# Nanobody substitutions at an interface with dephospho-CoA kinase

Target, dephospho-CoA kinase from Lactobacillaceae: MTVILGLTGGIASGKSTVSRYLNEFGFPVVDADIIAREVVEPGTIGLQQIIATFSEAVLKADGHLNRQYLGRIVFGQSKELAKLTKITAPLIRETITKRLQLLKEKKASLIVLDVPLMFETGYDKLTDVTLLVEIPKELQLQRLMRRDQLTYTAALARINTQWPLAKKRALADVVIDNSGTVAQTKQQMLDFLKQNHFV

Starting binder, a 120-residue nanobody: QVQLQESGGGLVQAGGSLRLSCAASGSDENLRFQGWYRQAPGKQRELLASISRRGIILYADSVKDRFTISRDNAKNTVYLQINSLKPEDTAVYYCNSRMRDVGRRTKDYWGQGTQVTVSS

This is the structural model for those sequences.
């Protein structure tokens, strides 16, 4: 039986540490951020629909989507963002669903569904178990400020675009604490895998 | 819709063991996890162990070496083996079924609880 393991975490939580560790065991990863970029590449129906909705002005000279320009069109414009989401969300969901089905047909024991906004988008419904990679908000702020060279106010604003940690914790099945060392994080994940006979 | 019946509690000497049973009836189509919680007087209800529809097992750190959760699918019954009992384990033990509800929310169903009392 294939188990779909949902992996999520807030901005700067270090979710990638867990994702990479799972991939090192050979477990396939279906990455929602990669798929979101793929569905709007040149030659896709997604890009054609974006052009039809927002004009050819959204393209760069090389034919790729100008993400910065499109971002300015939809930023703070709820109606424009809804138009973009109406195009992309069904394509992303269809692609994720198809890849999960293909991996199940190959009889993978564990599939990692990696979604930063898993609960906000409802992708947890596709999972058998959800893991939330979590750090205290103060540490999240420090890491985000350092990583992206942001002021405190700018980092806080980005964190506050996501659901609060308490809400995510209430929905998650497992919490992985990433406030300590990488080894401590890996050990929590290894304990889960051994307990459930994936390794 | 889901009805849960616990059994197996009682009075036991420190160092002893009990096996708690939770018989479930009703539809399991939306089942996410079945589990065991406990609540000591004056304390919040705490998760001890759970098992998913597909058999993924989760333990609280405080009990993972002493407690074992298992399920008999033919009897639709979840068990909690509780070993090396201490007076601190004295509590009402509750069975739970956590279901997916409409949207992305969950809904919990609870049994009536079974008392475990550990004497010194």
């Amino acid at each position: 039986m294939t188990v779909i393991l949902g992996l999520t975490g807030g901005i700067a939580s270090g979710k990638s540490t867990v994702s990479r560790y799972l991939n090192e065991f050979g477990f396939p990863v279906v990455d929602a951020d990669i798929i979101a970029r793929e569905v709007v590449e040149p030659g896709t129906i997604g890009l054609q629909q974006i052009i039809a909705t927002f004009s050819e002005a959204v393209l760069k000279a090389d034919g790729h989507l100008n993400r910065q320009y499109l971002g300015r069109i939809v930023f703070g414009q709820s109606k424009e963002l809804a138009k973009l989401t109406k195009i992309t969300a069904p394509l992303i969901r269809e692609t994720i669903t198809k890849r999960l089905q293909l991996l199940k047909e190959k009889k993978a024991s564990l599939i990692v569904l990696d979604v930063p906004l898993m609960f906000e988008t409802g992708y947890d419904k596709l999972t058998d178990v959800t893991l939330l990679v979590e750090i205290p908000k103060e540490l999240q702020l420090q890491r985000l400020m350092r990583r992206d060279q942001l002021t405190y106010t700018a980092a806080l604003a980005r964190i506050n675009t996501q659901w609060p940690l308490a809400k995510k914790r209430a929905l998650a099945d497992v919490v992985i604490d990433n406030s300590g060392t990488v080894a401590q994080t890996k050990q929590q994940m290894l304990d889960f895998l051994k307990q459930n006979h994936f390794v | 819709q889901v009805q849960l019946q616990e059994s197996g509690g009682g009075l036991v000497q420190a160092g002893g063991s009990l096996r708690l049973s939770c018989a479930a009836s009703g539809s399991d189509e939306n089942l996410r996890f079945q589990g065991w919680y406990r609540q000591a007087p004056g304390k919040q209800r705490e998760l001890l162990a759970s098992i998913s529809r597909r058999g993924i097992i989760l333990y609280a750190d405080s009990v993972k070496d002493r407690f074992t959760i298992s399920r008999d699918n033919a009897k639709n019954t979840v068990y909690l083996q509780i070993n090396s009992l201490k007076p601190e384990d004295t509590a009402v033990y509750y069975c739970n079924s956590r279901m997916r509800d409409v949207g992305r929310r969950t809904k919990d169903y609870w049994g009536q609880g079974t008392q475990v009392t550990v004497s010194s």

The site comprised the target's N-terminal residues and parts of segments 119–130, 163–175 and 191–198. Numbering is sequential along each chain rather than by an antibody scheme. All complexes were modeled, and all binding outcomes were predicted rather than measured. Each mutant was made from and compared with the working design, the best one up to that point.

## CDR1 and its neighboring loops

The first mutant, Arg98Asn, replaced a CDR3 arginine that only grazed target Ala170. Computed binding went down sharply, and no reliable complex emerged. The sparse original contact did not explain so large a loss.

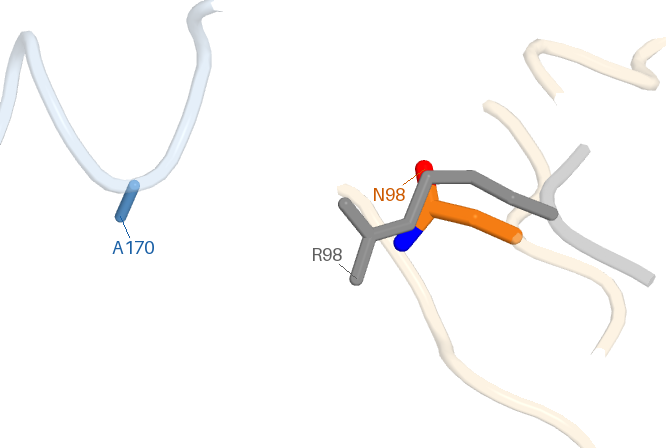
Arg98Asn near target Ala170, with the old side chain gray, the new one orange and target residues blue. Throughout, dashed lines are the polar contacts of just the one model drawn; the text goes by what most predictions agree on, which may be fewer bonds.

Arg32Pro removed a CDR1 side chain that hydrogen-bonded to target Thr127, including its backbone, and formed a salt bridge with Asp173. Predicted affinity fell steeply, leaving the binder's placement uncertain. Proline can supply neither the charge nor the hydrogen-bond donors.

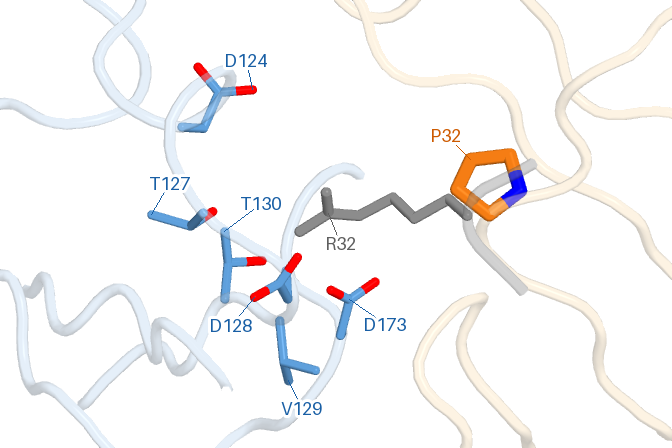
Arg32Pro with target Thr127 and Asp173.

In CDR2, Arg54Val replaced a residue that lay against target Asp128 and formed a salt bridge with it. Computed binding went up, and this mutant became the working design. Valine contacted Asp128 and Met1, suggesting that compact packing served better here than an ion pair.

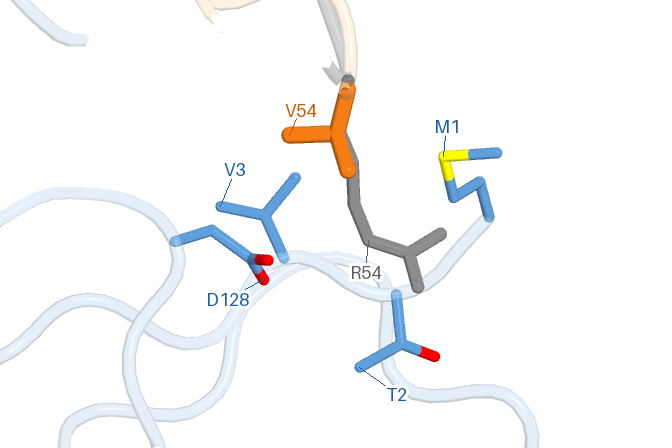
Arg54Val with target Met1 and Asp128.

Arg32His again altered the binder's link to target Thr127 and Asp173. The result was a large fall in predicted affinity, with no dependable binding geometry. Histidine, shorter and mostly neutral, probably could not span these partners.

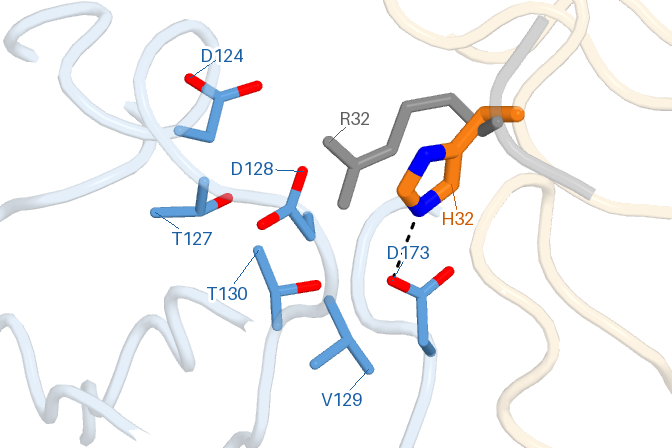
Arg32His with target Thr127 and Asp173.

Ser52Val changed a CDR2 serine in marginal contact with target Asp128. Computed binding went far down, and the complex could not be modeled with confidence. The serine's contacts offered no clear explanation.

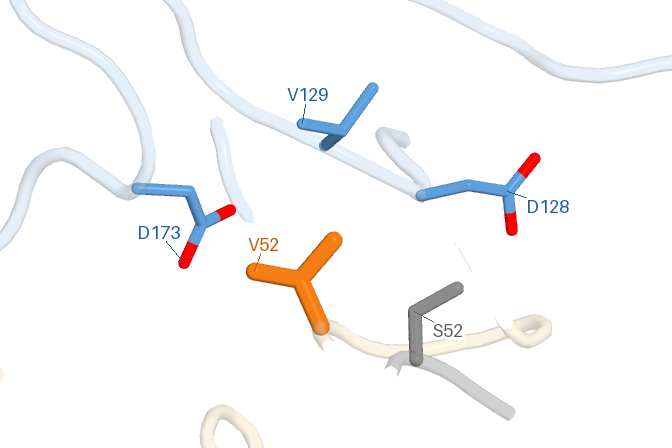
Ser52Val near target Asp128, Val129 and Asp173.

Phe33Trp enlarged a CDR1 ring resting on target Asp173. Predicted affinity was essentially unchanged, and phenylalanine stayed. Tryptophan added contact with Val129 and a hydrogen bond to Asp173, without evident benefit.

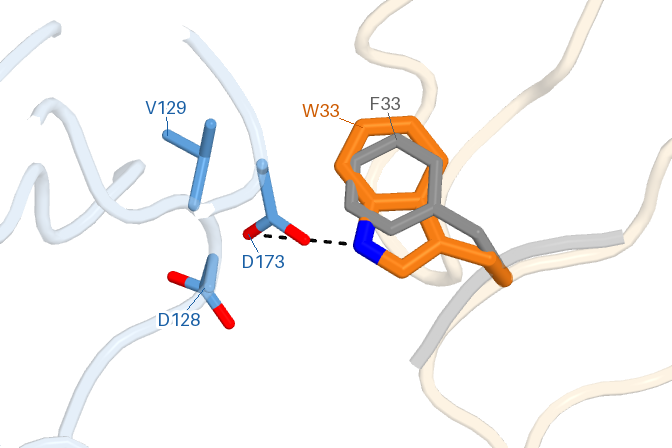
Phe33Trp with target Val129 and Asp173.

## The C-terminal helix and the Asp173 region

Ile57Tyr and Tyr59Ser were introduced together in CDR2. Binder Ile57 had made backbone hydrogen bonds to target Gln195 and Asn196, and Tyr59 had leaned on Gln195. Predicted affinity rose, and both were retained. Tyr57 packed against Gln195 and kept the backbone bond to Asn196, while Ser59 hydrogen-bonded to Gln195. This arrangement may have fitted the polar helix surface better, although the two contributions were not separated.

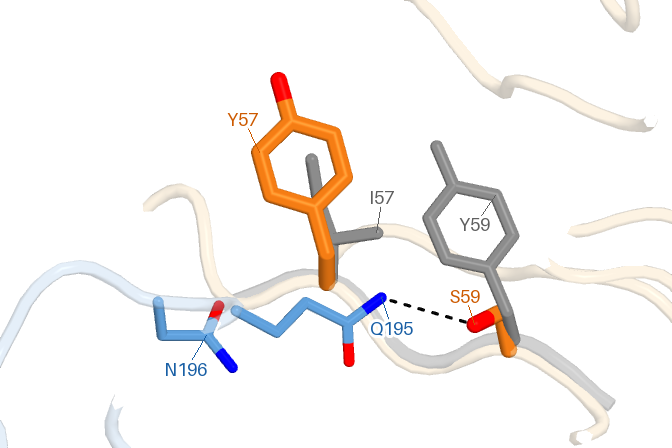
Ile57Tyr and Tyr59Ser with target Gln195 and Asn196.

Phe33Trp was repeated in this background, where phenylalanine still lay on target Asp173. Computed binding went down, so it was not kept. Tryptophan made the same contacts as before. Binder Tyr57 gained a hydrogen bond to the Gln195 backbone, but Arg104 lost one to the Phe119 backbone, so the cost may have arisen elsewhere in the interface.

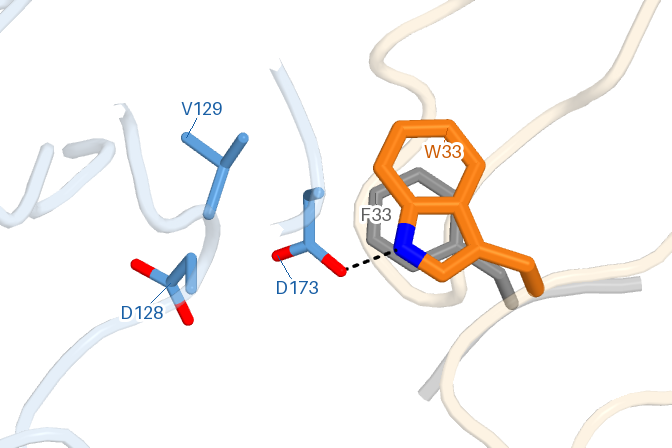
The repeated Phe33Trp substitution with target Val129 and Asp173.

## CDR3 and the central interface

Val102Trp and Arg105Asp changed a CDR3 valine without a persistent target contact and an arginine that skimmed target Leu171. Predicted affinity held about level, and neither was adopted. Binder Trp102 reached Lys125, Asp105 remained peripheral, and Ile56 gained contact with Val129, while Arg104 left Gly122. Gains and losses may have canceled.

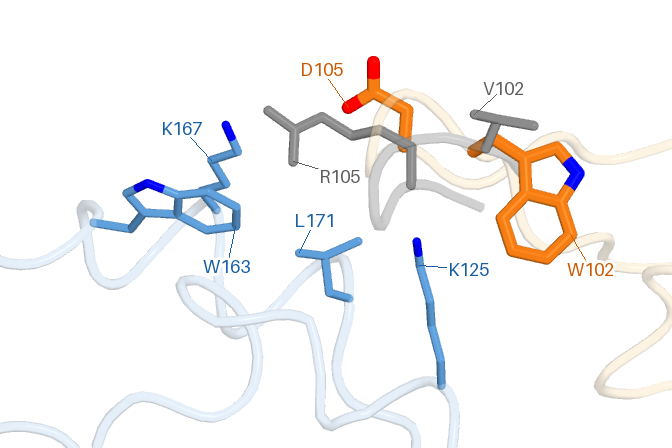
Val102Trp and Arg105Asp near target Lys125 and Leu171.

Arg32Leu put a hydrophobic side chain in place of the arginine bridging target Thr127 and Asp173. Computed binding went down heavily, with no credible docked arrangement. Together with proline and histidine, this suggested a need for arginine's reach, charge and hydrogen bonding.

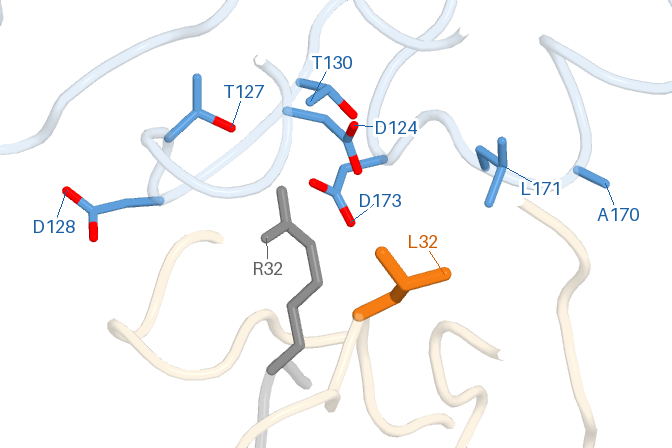
Arg32Leu with target Thr127 and Asp173.

Ile56His altered the CDR2 residue nestled among target Val3, Phe192, Asn196 and Phe198. Predicted affinity fell greatly, and the model gave no trustworthy orientation. A polar ring was probably ill suited to this largely hydrophobic patch.

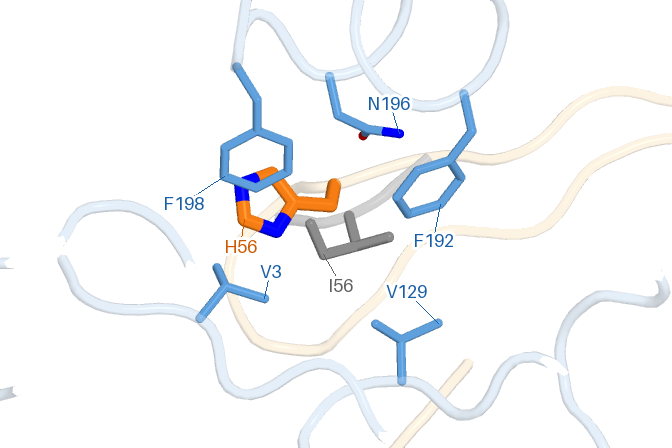
Ile56His in superimposed models, with target Val3, Phe192, Asn196 and Phe198.

Arg104Gly removed a CDR3 side chain that contacted target Gly122 and hydrogen-bonded to the Phe119 backbone. Computed binding went up, and glycine was carried forward. It only brushed Lys125, but binder Arg98 gained a salt bridge with Asp173 and a hydrogen bond to the Ala172 backbone, and Phe33 reached Val129. Losing the bulky side chain may have let the loop settle differently.

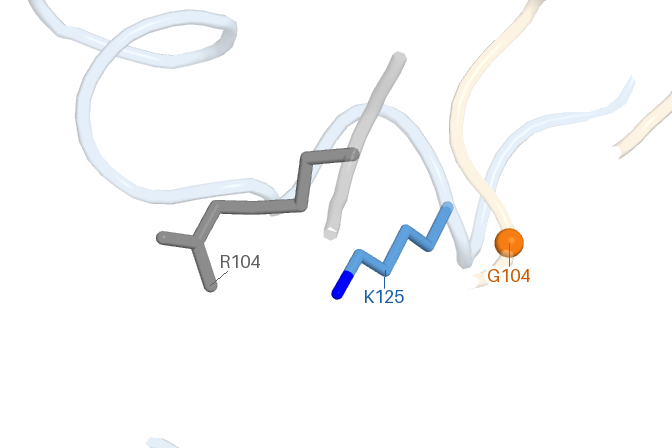
Arg104Gly in superimposed models, near target Lys125.

## The strands around Val129 and Val174

The next mutant combined Phe33Trp, Ser52Val, Leu58Gln and Asp108Phe. Binder Phe33 had contacted target Val129 and Asp173, and Leu58 had contacted Asp173 and Phe192; Ser52 and Asp108 had no stable partners. Predicted affinity rose, and all four entered the working design.

Trp33 lay on Asp173 and hydrogen-bonded to its backbone, while Val52 packed against Val129 and Asp173. Gln58 contacted Val174 and hydrogen-bonded to the Val175 backbone, and Phe108, at the end of CDR3, covered Ala170. Some bonds were lost, including that from binder Ser59 to Gln195. No single substitution could be credited. Trp33 and Val52 had not helped alone in earlier backgrounds, so their effects apparently depended on context.

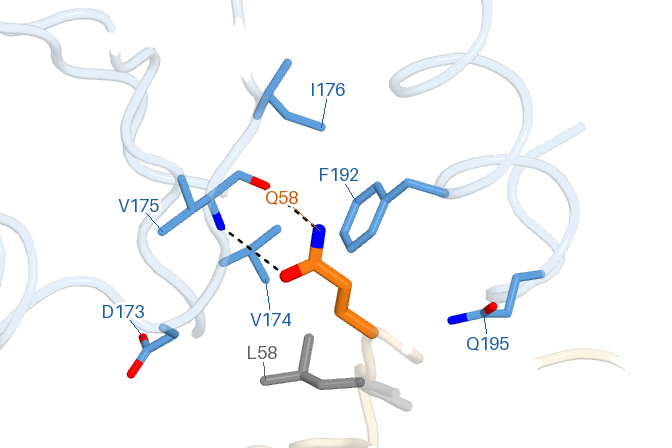
Leu58Gln with target Asp173, Val174, Val175 and Phe192.

Ser50Asp was paired with Arg100Leu. Binder Ser50, in CDR2, lay just within reach of target Asp173. Arg100, in CDR3, hydrogen-bonded to the Phe119 backbone, formed a salt bridge with Asp124 and contacted Leu171. A large fall in predicted affinity followed, and the pair was discarded. Leu100 kept only the Leu171 contact, and binder Trp33 and Gln58 lost their bonds to the target backbone. Loss of arginine's polar contacts, repulsion between Asp50 and Asp173, or both could have been responsible.

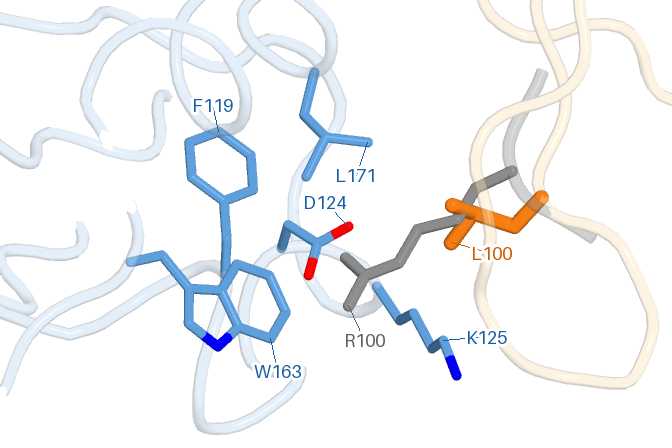
Arg100Leu with target Phe119, Asp124 and Leu171.

## The helices flanking the site

Tyr57Phe removed the hydroxyl from a CDR2 residue that met target Gln195 and Asn196 through packing and backbone hydrogen bonds. Computed binding hardly moved, and tyrosine remained. Phenylalanine preserved the packing and the backbone bond to Asn196, suggesting that the hydroxyl mattered little.

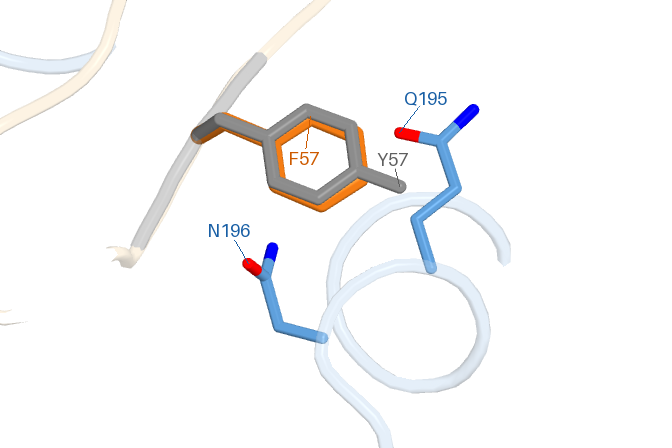
Tyr57Phe with target Gln195 and Asn196.

Thr106Ala shortened a CDR3 residue that lightly touched target Ala170 and Leu171. Predicted affinity rose, and the substitution was kept. Alanine packed against both residues, and binder Arg100 gained packing against Phe119. The smaller, nonpolar side chain probably allowed a closer approach.

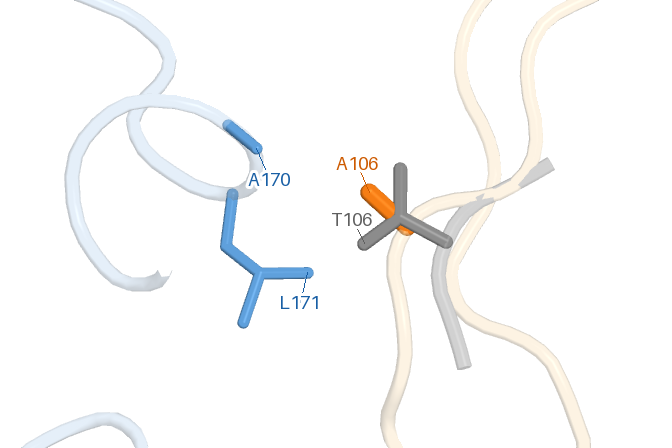
Thr106Ala with target Ala170 and Leu171.

## The complete interface

The best design carried Phe33Trp, Ser52Val, Arg54Val, Ile57Tyr, Leu58Gln, Tyr59Ser, Arg104Gly, Thr106Ala and Asp108Phe. Its predicted affinity was far above that of the starting nanobody, and its interface was modeled with confidence.

Final sequence: QVQLQESGGGLVQAGGSLRLSCAASGSDENLRWQGWYRQAPGKQRELLASIVRVGIYQSADSVKDRFTISRDNAKNTVYLQINSLKPEDTAVYYCNSRMRDVGGRAKFYWGQGTQVTVSS

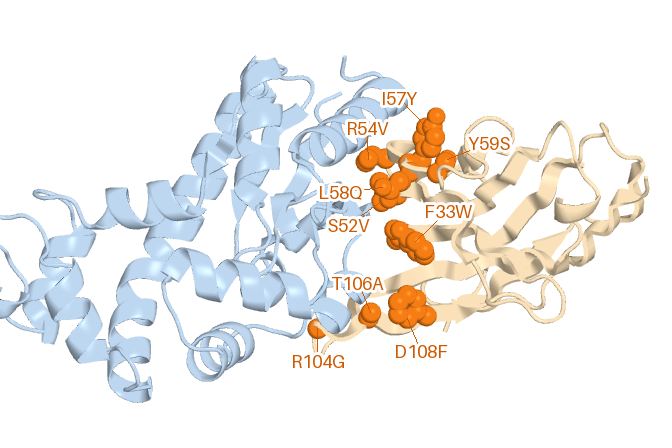
The final complex, with the target pale blue, the binder pale orange and side chains differing from the start as orange spheres.

The predictions favored binder arginines facing the target's acidic residues and backbone: Arg32 at Thr127 and Asp173, Arg98 at Leu171 through Asp173, and Arg100 at Phe119 and Asp124, although Arg100 was only replaced alongside another residue. They also favored hydrophobic Ile56 against target Val3, Val129, Phe192 and Phe198. Around these anchors, the preferred binder side chains were compact, with valine at 54, glycine at 104 and alanine at 106. Either tyrosine or phenylalanine served at 57 beside target Gln195 and Asn196. Trp33, Val52, Gln58 and Phe108 were supported only as a set.

The predictions argued against replacing Arg32 or Arg98, placing a polar ring at 56, introducing Trp33 or Val52 alone, and combining an acid at 50 with loss of Arg100.